# Nanobody variants against an Actinomycetes DUF4440 domain-containing protein

The target was a DUF4440 domain-containing protein from Actinomycetes. Its site combined a stretch of helix with neighboring strands and loops.

Target sequence: MTTEIEMTARTPEDLLPLITEAINAGDPSTVVRYFDEEACFVQSDGVRVRGHAALLAMYEQRLALRPEISTHAAKIIRAGDLALVTNVWTTRLRNGEIGGQDLFNGVATMVLRRQDDDSWRILVDDSDS

Starting nanobody (VHH) sequence: DVQLVESGGGLVQPGGSLRLSCAASGFTRPPDLMGWFRQAPGKEREFIGAIIGKLSGTYYAVSEKGRFTISRDNSKNTLYLQMNSLRPEDTAVYYCAAVVVEYTDDTPTFNDYWGQGTLVTVSS

Backbone model:
Amino acid sequence: MTTEIEMTARTPEDLLPLITEAINAGDPSTVVRYFDEEACFVQSDGVRVRGHAALLAMYEQRLALRPEISTHAAKIIRAGDLALVTNVWTTRLRNGEIGGQDLFNGVATMVLRRQDDDSWRILVDDSDS
Amino acid sequence: DVQLVESGGGLVQPGGSLRLSCAASGFTRPPDLMGWFRQAPGKEREFIGAIIGKLSGTYYAVSEKGRFTISRDNSKNTLYLQMNSLRPEDTAVYYCAAVVVEYTDDTPTFNDYWGQGTLVTVSS
Repeated sequence: MTTEIEMTARTPEDLLPLITEAINAGDPSTVVRYFDEEACFVQSDGVRVRGHAALLAMYEQRLALRPEISTHAAKIIRAGDLALVTNVWTTRLRNGEIGGQDLFNGVATMVLRRQDDDSWRILVDDSDS
Repeated sequence: DVQLVESGGGLVQPGGSLRLSCAASGFTRPPDLMGWFRQAPGKEREFIGAIIGKLSGTYYAVSEKGRFTISRDNSKNTLYLQMNSLRPEDTAVYYCAAVVVEYTDDTPTFNDYWGQGTLVTVSS
């Protein structure tokens, strides 16, 4: 399907815009597809979330709040099948009196890994800044 | 009726510590977000941090990382804010807040709840 190809990160630079779009669309299943099957996500409080099932549960809860995120890859360093990405991000909630404000922001360090089909996915997301 | 009641504010010297509590009652299910905000005199309300669900973690405003810790005791239905190394610029009214999201046919309704606030004064 051409739609599936368009949703696949073909370079490290493609990944951040694609996952950002999926998060802003409120689609946790698509978000999780941008993670390596062995992925580890480090939450801001240091809790580690490993693997697709746990990531899906986490993103289901986060995206129920209908966040709007902005991301910027400040640095991308590729070494073979791995890439280091520095992601400067902000998140605003789109709800009630709390919504409309940039509530969360930070800098994440991400490791991307090239897959057997040459797509790129997140292996490590250290979202703690 | 939903209620959020903050407590634990008061006068503290610079460098001191304080723990704020927010007792929550009247929710029919756990809030999707619970968090802390503050408002200093003459300033806009400022986000401190929040807990999202039970599995999604705790998030802080970047400027407050390392000095403030948010935790929750589900058995007491209470949210906490531990504040360390307090400075005069931390003087503010501190508010507890919660968000409940309800879906009808994939359309969300956001219900925001605020406490009355508790005053923290950091002064020598």

Numbering is sequential along each chain, without an antibody scheme. In the starting design, the binder's CDR2 lay against target Q43 and the helix around Q61 and R62, while CDR1 met target L65. CDR3 and the framework reached the target's loop at N95 and I98 and its strand at F104.

All structures and binding changes were computed by structure prediction, and none was measured. Each variant was made from, and compared with, the best design so far, called the reference.

## Y59H

Y59H, in CDR2, was predicted to be helpful. The tyrosine had hydrogen-bonded to target R62 and rested against R62 and F104, whereas histidine kept only the F104 contact. Nearby, binder L55 gained packing against target A57, and the backbone of binder G57 bonded to target Q43. The smaller ring may have let the loop settle more closely. This variant became the reference.

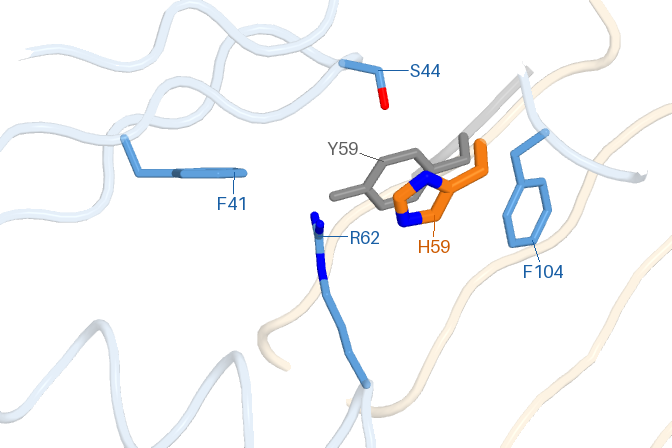
Y59H, with the old side chain in gray, the new one in orange and target F41, S44, R62 and F104 in blue. Throughout, dashed lines are the polar contacts of just the one model drawn; the text follows the consensus of the predictions, so the two can differ.

## Y103M

The CDR3 mutation Y103M came out far behind in the prediction. Tyrosine had donated a hydrogen bond to the backbone of target A64, which a methionine side chain cannot do. The variant could not be placed reliably, so that explanation remained tentative.

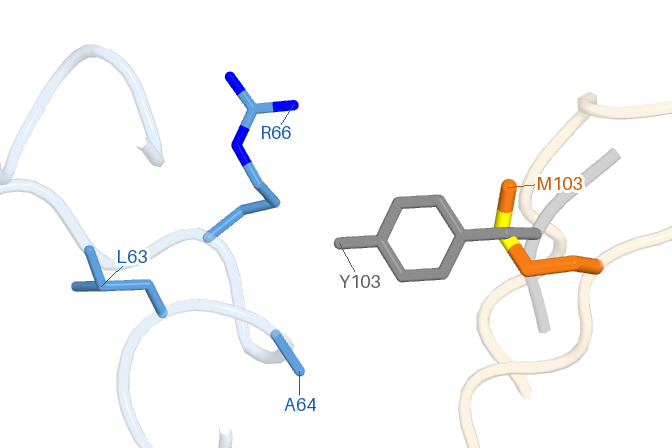
Y103M superimposed on the reference pose, with target L63, A64 and R66.

## L55H and V101W

Together, L55H in CDR2 and V101W in CDR3 were computed to be highly unfavorable. Binder L55 had lain against target A57 and Q61, with backbone hydrogen bonds to Q43 and Q61, while V101 only grazed target A64 and L65. No dependable binding mode emerged, and neither mutation could be blamed individually.

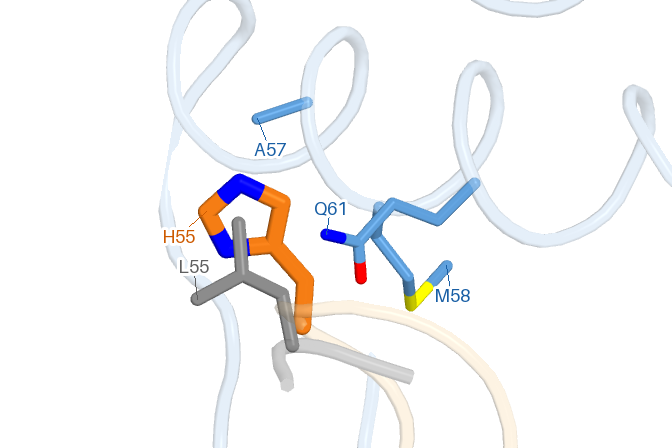
L55H superimposed on the reference pose, with target A57, M58 and Q61.

## L55K

L55K was predicted to be harmless, though it brought no gain. The nanobody adopted a different pose, in which lysine hydrogen-bonded to the backbone of target S44 in place of leucine's contacts. The tie therefore did not show that lysine suited the original spot on the helix. The reference kept L55.

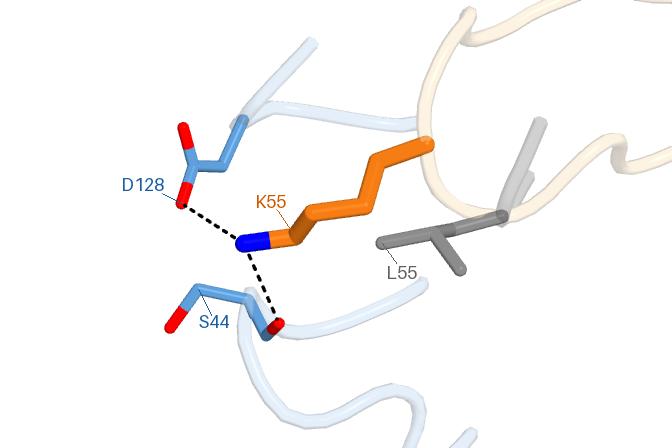
L55K with target S44 and D128, the reference binder superimposed on the new pose.

## G57M and F110N

Combining G57M in CDR2 with F110N in CDR3 was expected to reduce affinity. Methionine traded glycine's backbone bond to target Q43 for packing against Q43, M58 and R62, while binder L55 and S56 lost hydrogen bonds to those same residues. Binder F110 had covered target L65, R66 and N95; asparagine retained N95 and bonded to the L65 backbone. Either a crowded CDR2 or the missing aromatic ring could have been responsible.

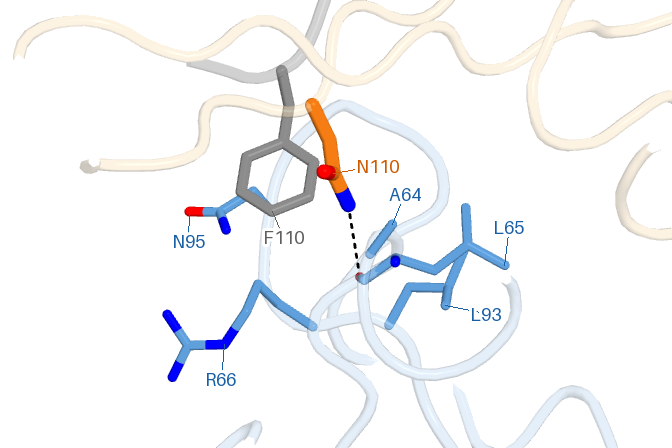
F110N with target A64, L65, R66, L93 and N95.

## S56N

S56N, in CDR2, came out ahead in the prediction. Like serine, asparagine bonded to the backbone of target M58 and leaned on R62. It also packed against M58 and used its side chain to bond to R62, where serine had used its backbone. Binder Y103 picked up target R66, although G57 lost its bond to target Q43. The longer amide probably reached the helix more fully, and S56N joined Y59H in the reference.

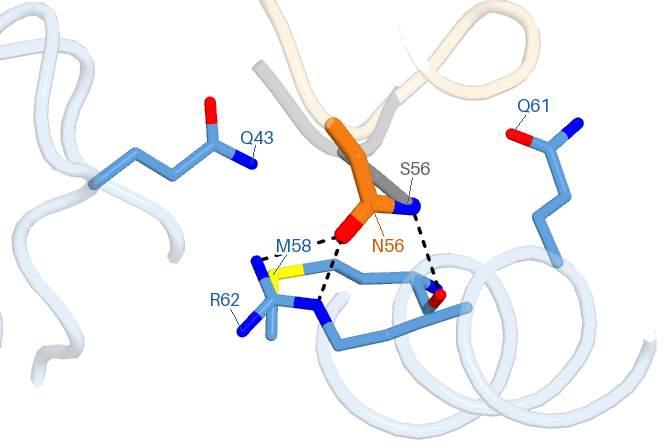
S56N with target Q43, M58, Q61 and R62.

## K54G

The CDR2 mutation K54G was predicted to be harmful. The backbone bond from this position to target Q61 dwindled to a faint contact, and binder L55 lost its bonds to target Q43 and Q61 and its packing on A57. Since lysine had bonded through its backbone, a change in loop shape seemed the likely cause.

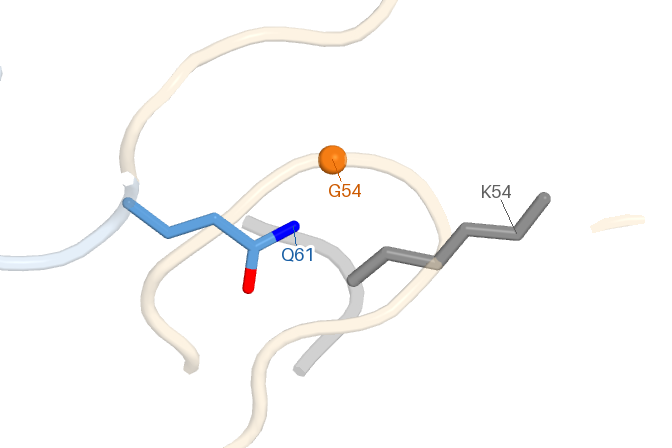
K54G with target Q61.

## L55W

A large drop in affinity was expected from L55W. The pose shifted, and tryptophan left leucine's place by target A57 and Q61 to lie against R62, P67 and T91, bonding to the R62 backbone. Binder K54 and N56 lost their hydrogen bonds to the helix. The bulky ring apparently found its contacts at the expense of its neighbors.

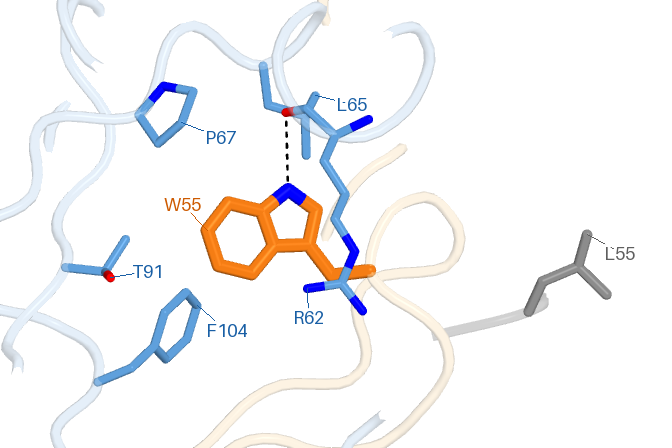
L55W with target R62, L65, P67, T91 and F104, the reference binder superimposed on the new pose.

## G57S

G57S was computed to be strongly unfavorable. Glycine had only brushed target Q43 and D45, whereas serine both packed against Q43 and hydrogen-bonded to it. However, binder N56 lost its bonds to target M58 and R62, along with its packing on R62. Position 56 had also lost bonds in the variant containing G57M, suggesting that even a small side chain at 57 disturbed the loop.

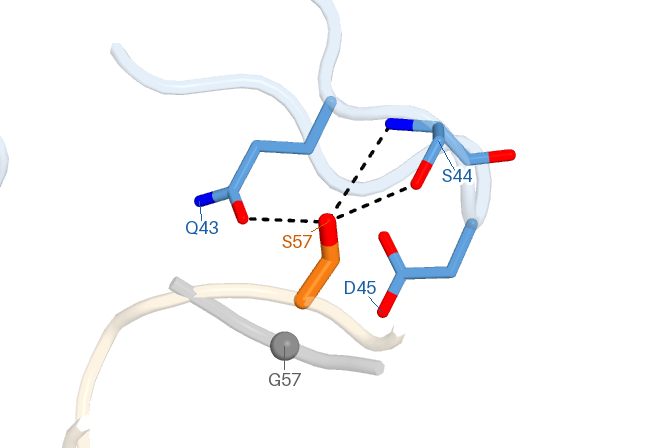
G57S with target Q43, S44 and D45.

## L33A and D112H

With L33A in CDR1 and D112H in CDR3, the design fell far behind in the prediction. Binder L33 had supplied a hydrophobic contact with target L65. Binder D112 had sat against target G96 and I98 and bonded to the backbone of E97 and I98, a role well suited to a carboxylate. The variant's placement was too uncertain to show which change mattered.

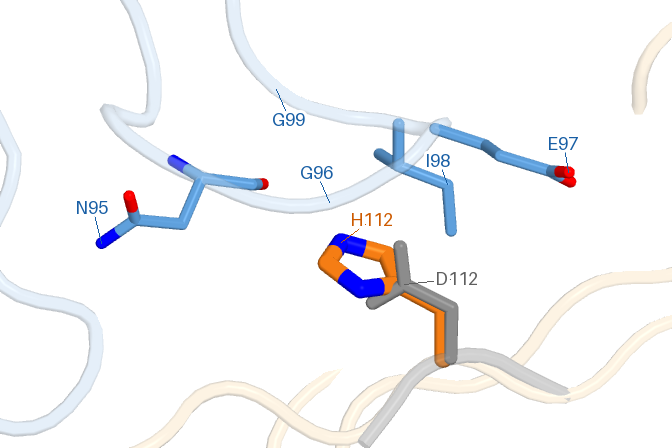
D112H superimposed on the reference pose, with target N95, G96, E97, I98 and G99.

## G53M and A97L

G53M in CDR2 and A97L in CDR3 were jointly predicted to be very harmful. Glycine had skimmed target Q61 and methionine found no lasting partner, while leucine met target I98 as alanine had. The pose shifted, creating some contacts but separating binder D32 from target L65 and breaking backbone bonds from binder K54 and L55 to target Q61 and Q43. Added bulk at either position may have displaced the binder.

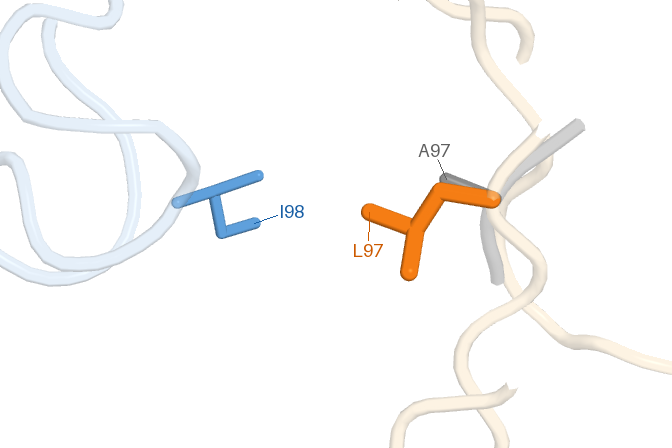
A97L with target I98.

## I52L and D112T

Pairing I52L in CDR2 with D112T was expected to reduce affinity sharply. Leucine kept isoleucine's contact with target L65 and added R62. Threonine bonded to target N95 and touched E97, but lacked aspartate's bonds to the E97 and I98 backbone. Binder D32, K54 and L55 also lost contacts. A looser hold on the target loop was plausible, although D112T was not tested alone.

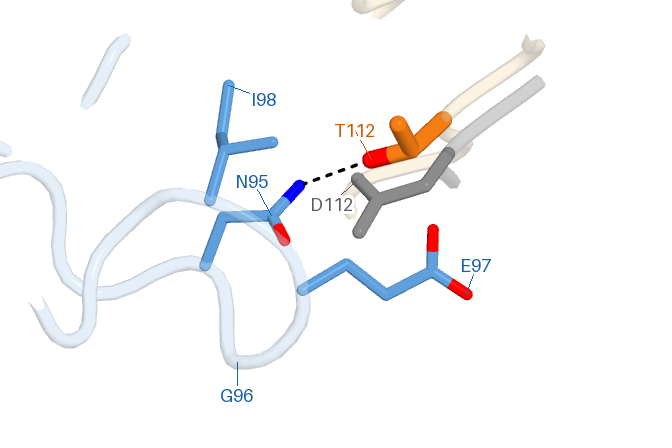
D112T with target N95, G96, E97 and I98.

## L55R

L55R came out far behind in the prediction. No trustworthy pose was available to explain why. A long, charged side chain may have been a poor substitute for leucine against target A57 and Q61, consistent with lysine having tied only in another pose.

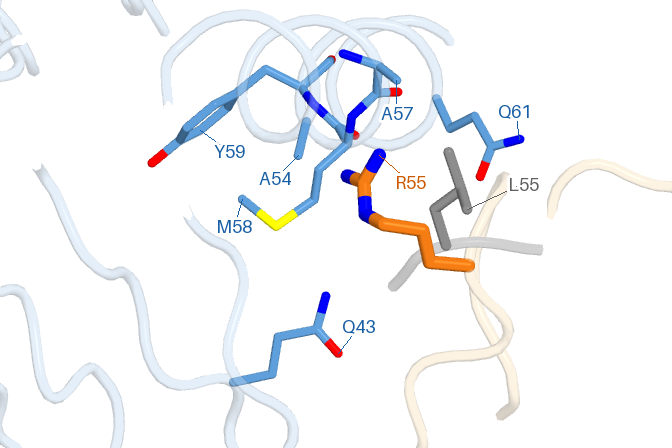
L55R superimposed on the reference pose, with target residues including Q43, A57, M58 and Q61.

## K54G and N56G

K54G and N56G together were expected to enhance affinity. Binder G54 kept the backbone bond to target Q61, and G56 replaced asparagine's contacts with backbone bonds to target Q61 and R62. Binder I52 gained packing on target R62, and T58 gained packing and a hydrogen bond at target D45.

Because K54G alone had been computed to be unfavorable, its effect depended on position 56. Two glycines may have allowed a loop shape that one did not, but N56G was never tested with K54 retained. Both mutations entered the reference.

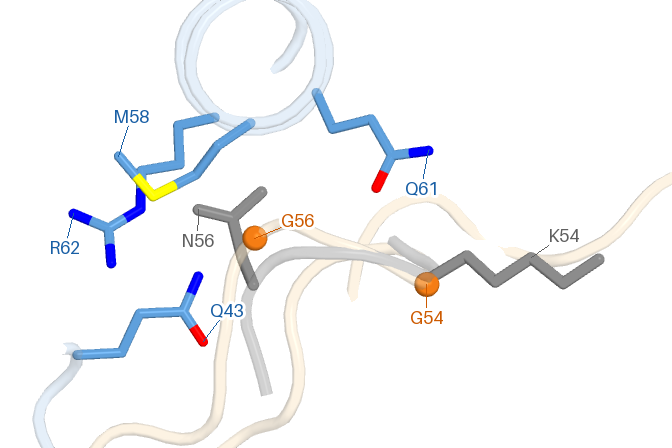
K54G and N56G with target Q43, M58, Q61 and R62.

## L33W and I52G

The combination of L33W and I52G was computed to be unfavorable. Both original residues had pressed on target L65, with I52 also reaching R62 and F104. In the variant's different pose, glycine made no consistent contact, and tryptophan lay against target I77, L84 and T109 and bonded to T86. Reshaping the hydrophobic pair probably spoiled the fit around L65.

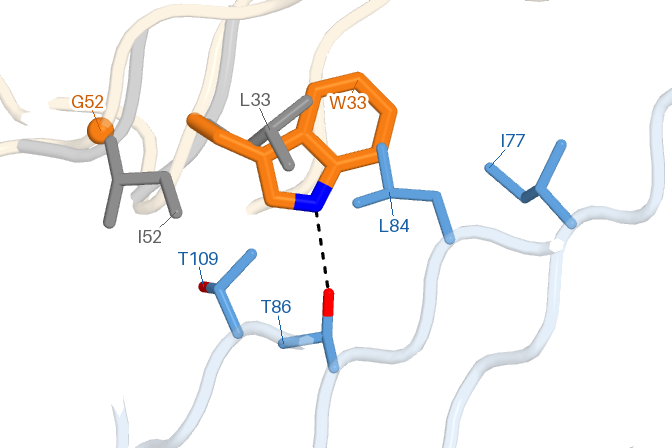
L33W and I52G with target I77, L84, T86 and T109, the reference binder superimposed on the new pose.

## V99M and F110D

The CDR3 mutations V99M and F110D came out about level in the prediction. Methionine preserved valine's contact with target I98. Aspartate gave up the ring's packing on target L65 and R66 but formed a salt bridge with R66 and a hydrogen bond to N95. Binder V101 lost target L65, and Y103 lost target A64 and R66. The polar gains seemed to offset these losses, and the reference was unchanged.

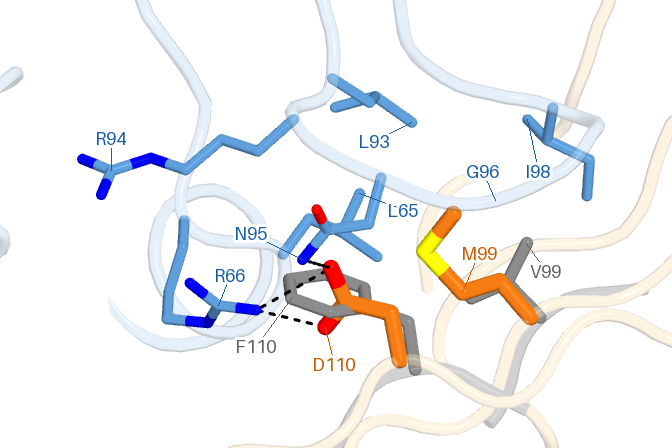
V99M and F110D with target residues including L65, R66, N95 and I98.

## G53A and T58V

G53A and T58V, both in CDR2, were predicted to be severely harmful as a pair. Alanine, like glycine, hardly reached target Q61. Valine lost all of threonine's packing and hydrogen bonding at target D45. Binder G54 switched its backbone bond from target Q61 to R62, and L33 left target L65. The missing hydroxyl, a more restricted backbone at 53, or both could have caused the rearrangement.

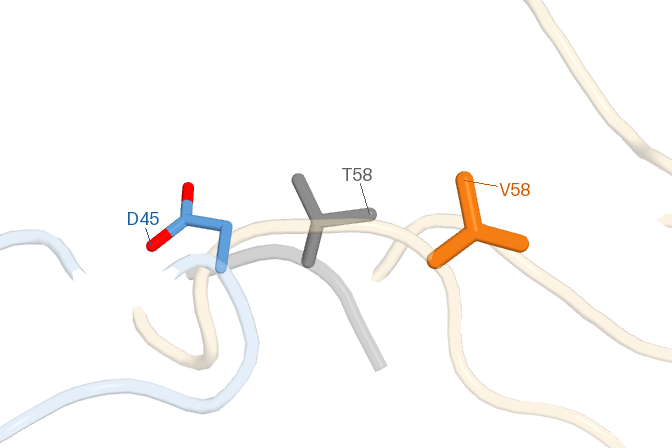
T58V with target D45.

## Y59H, K54G and N56G

The best design carried Y59H, K54G and N56G, the last replacing the earlier S56N. It came out far ahead of the start in the prediction, with a confidently modelled interface.

Final sequence: DVQLVESGGGLVQPGGSLRLSCAASGFTRPPDLMGWFRQAPGKEREFIGAIIGGLGGTHYAVSEKGRFTISRDNSKNTLYLQMNSLRPEDTAVYYCAAVVVEYTDDTPTFNDYWGQGTLVTVSS

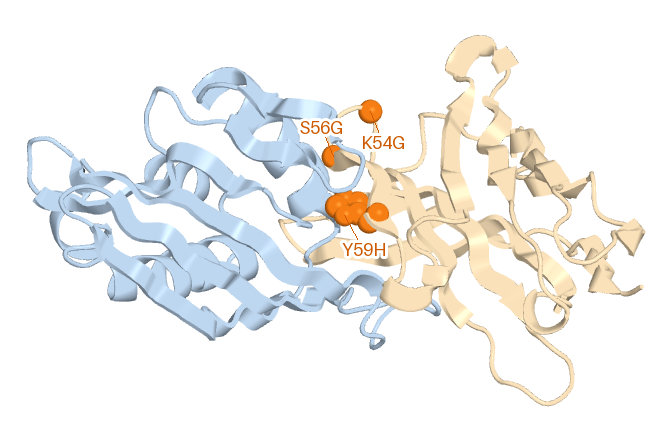
The whole final complex, with the target in pale blue, the binder in pale orange and the changes Y59H, K54G and N56G as orange spheres.

## What the target wanted from a binder

The predictions favored a CDR2 that held target Q43, Q61 and R62 through backbone hydrogen bonds, with glycines at both 54 and 56 flanking the aliphatic L55. Polar T58 engaged target D45, and histidine was preferred to tyrosine at 59, beside target F104.

Hydrophobic binder residues surrounded two target side chains: L33, I52, V101 and F110 met L65, while F37, V99 and W114 met I98. Binder Y103 and D112 added hydrogen bonds to the target backbone. An acid at 110, facing target R66, was tolerated alongside V99M.

The predictions argued against tryptophan or arginine at 55, a side chain at 57, methionine at 103, and K54G with asparagine at 56. Changes at 33, 52, 53, 58, 97, 101 and 112 also fared poorly, though they were tested only in pairs. New side-chain contacts seldom made up for disturbing the hydrogen bonds between CDR2 and the target helix.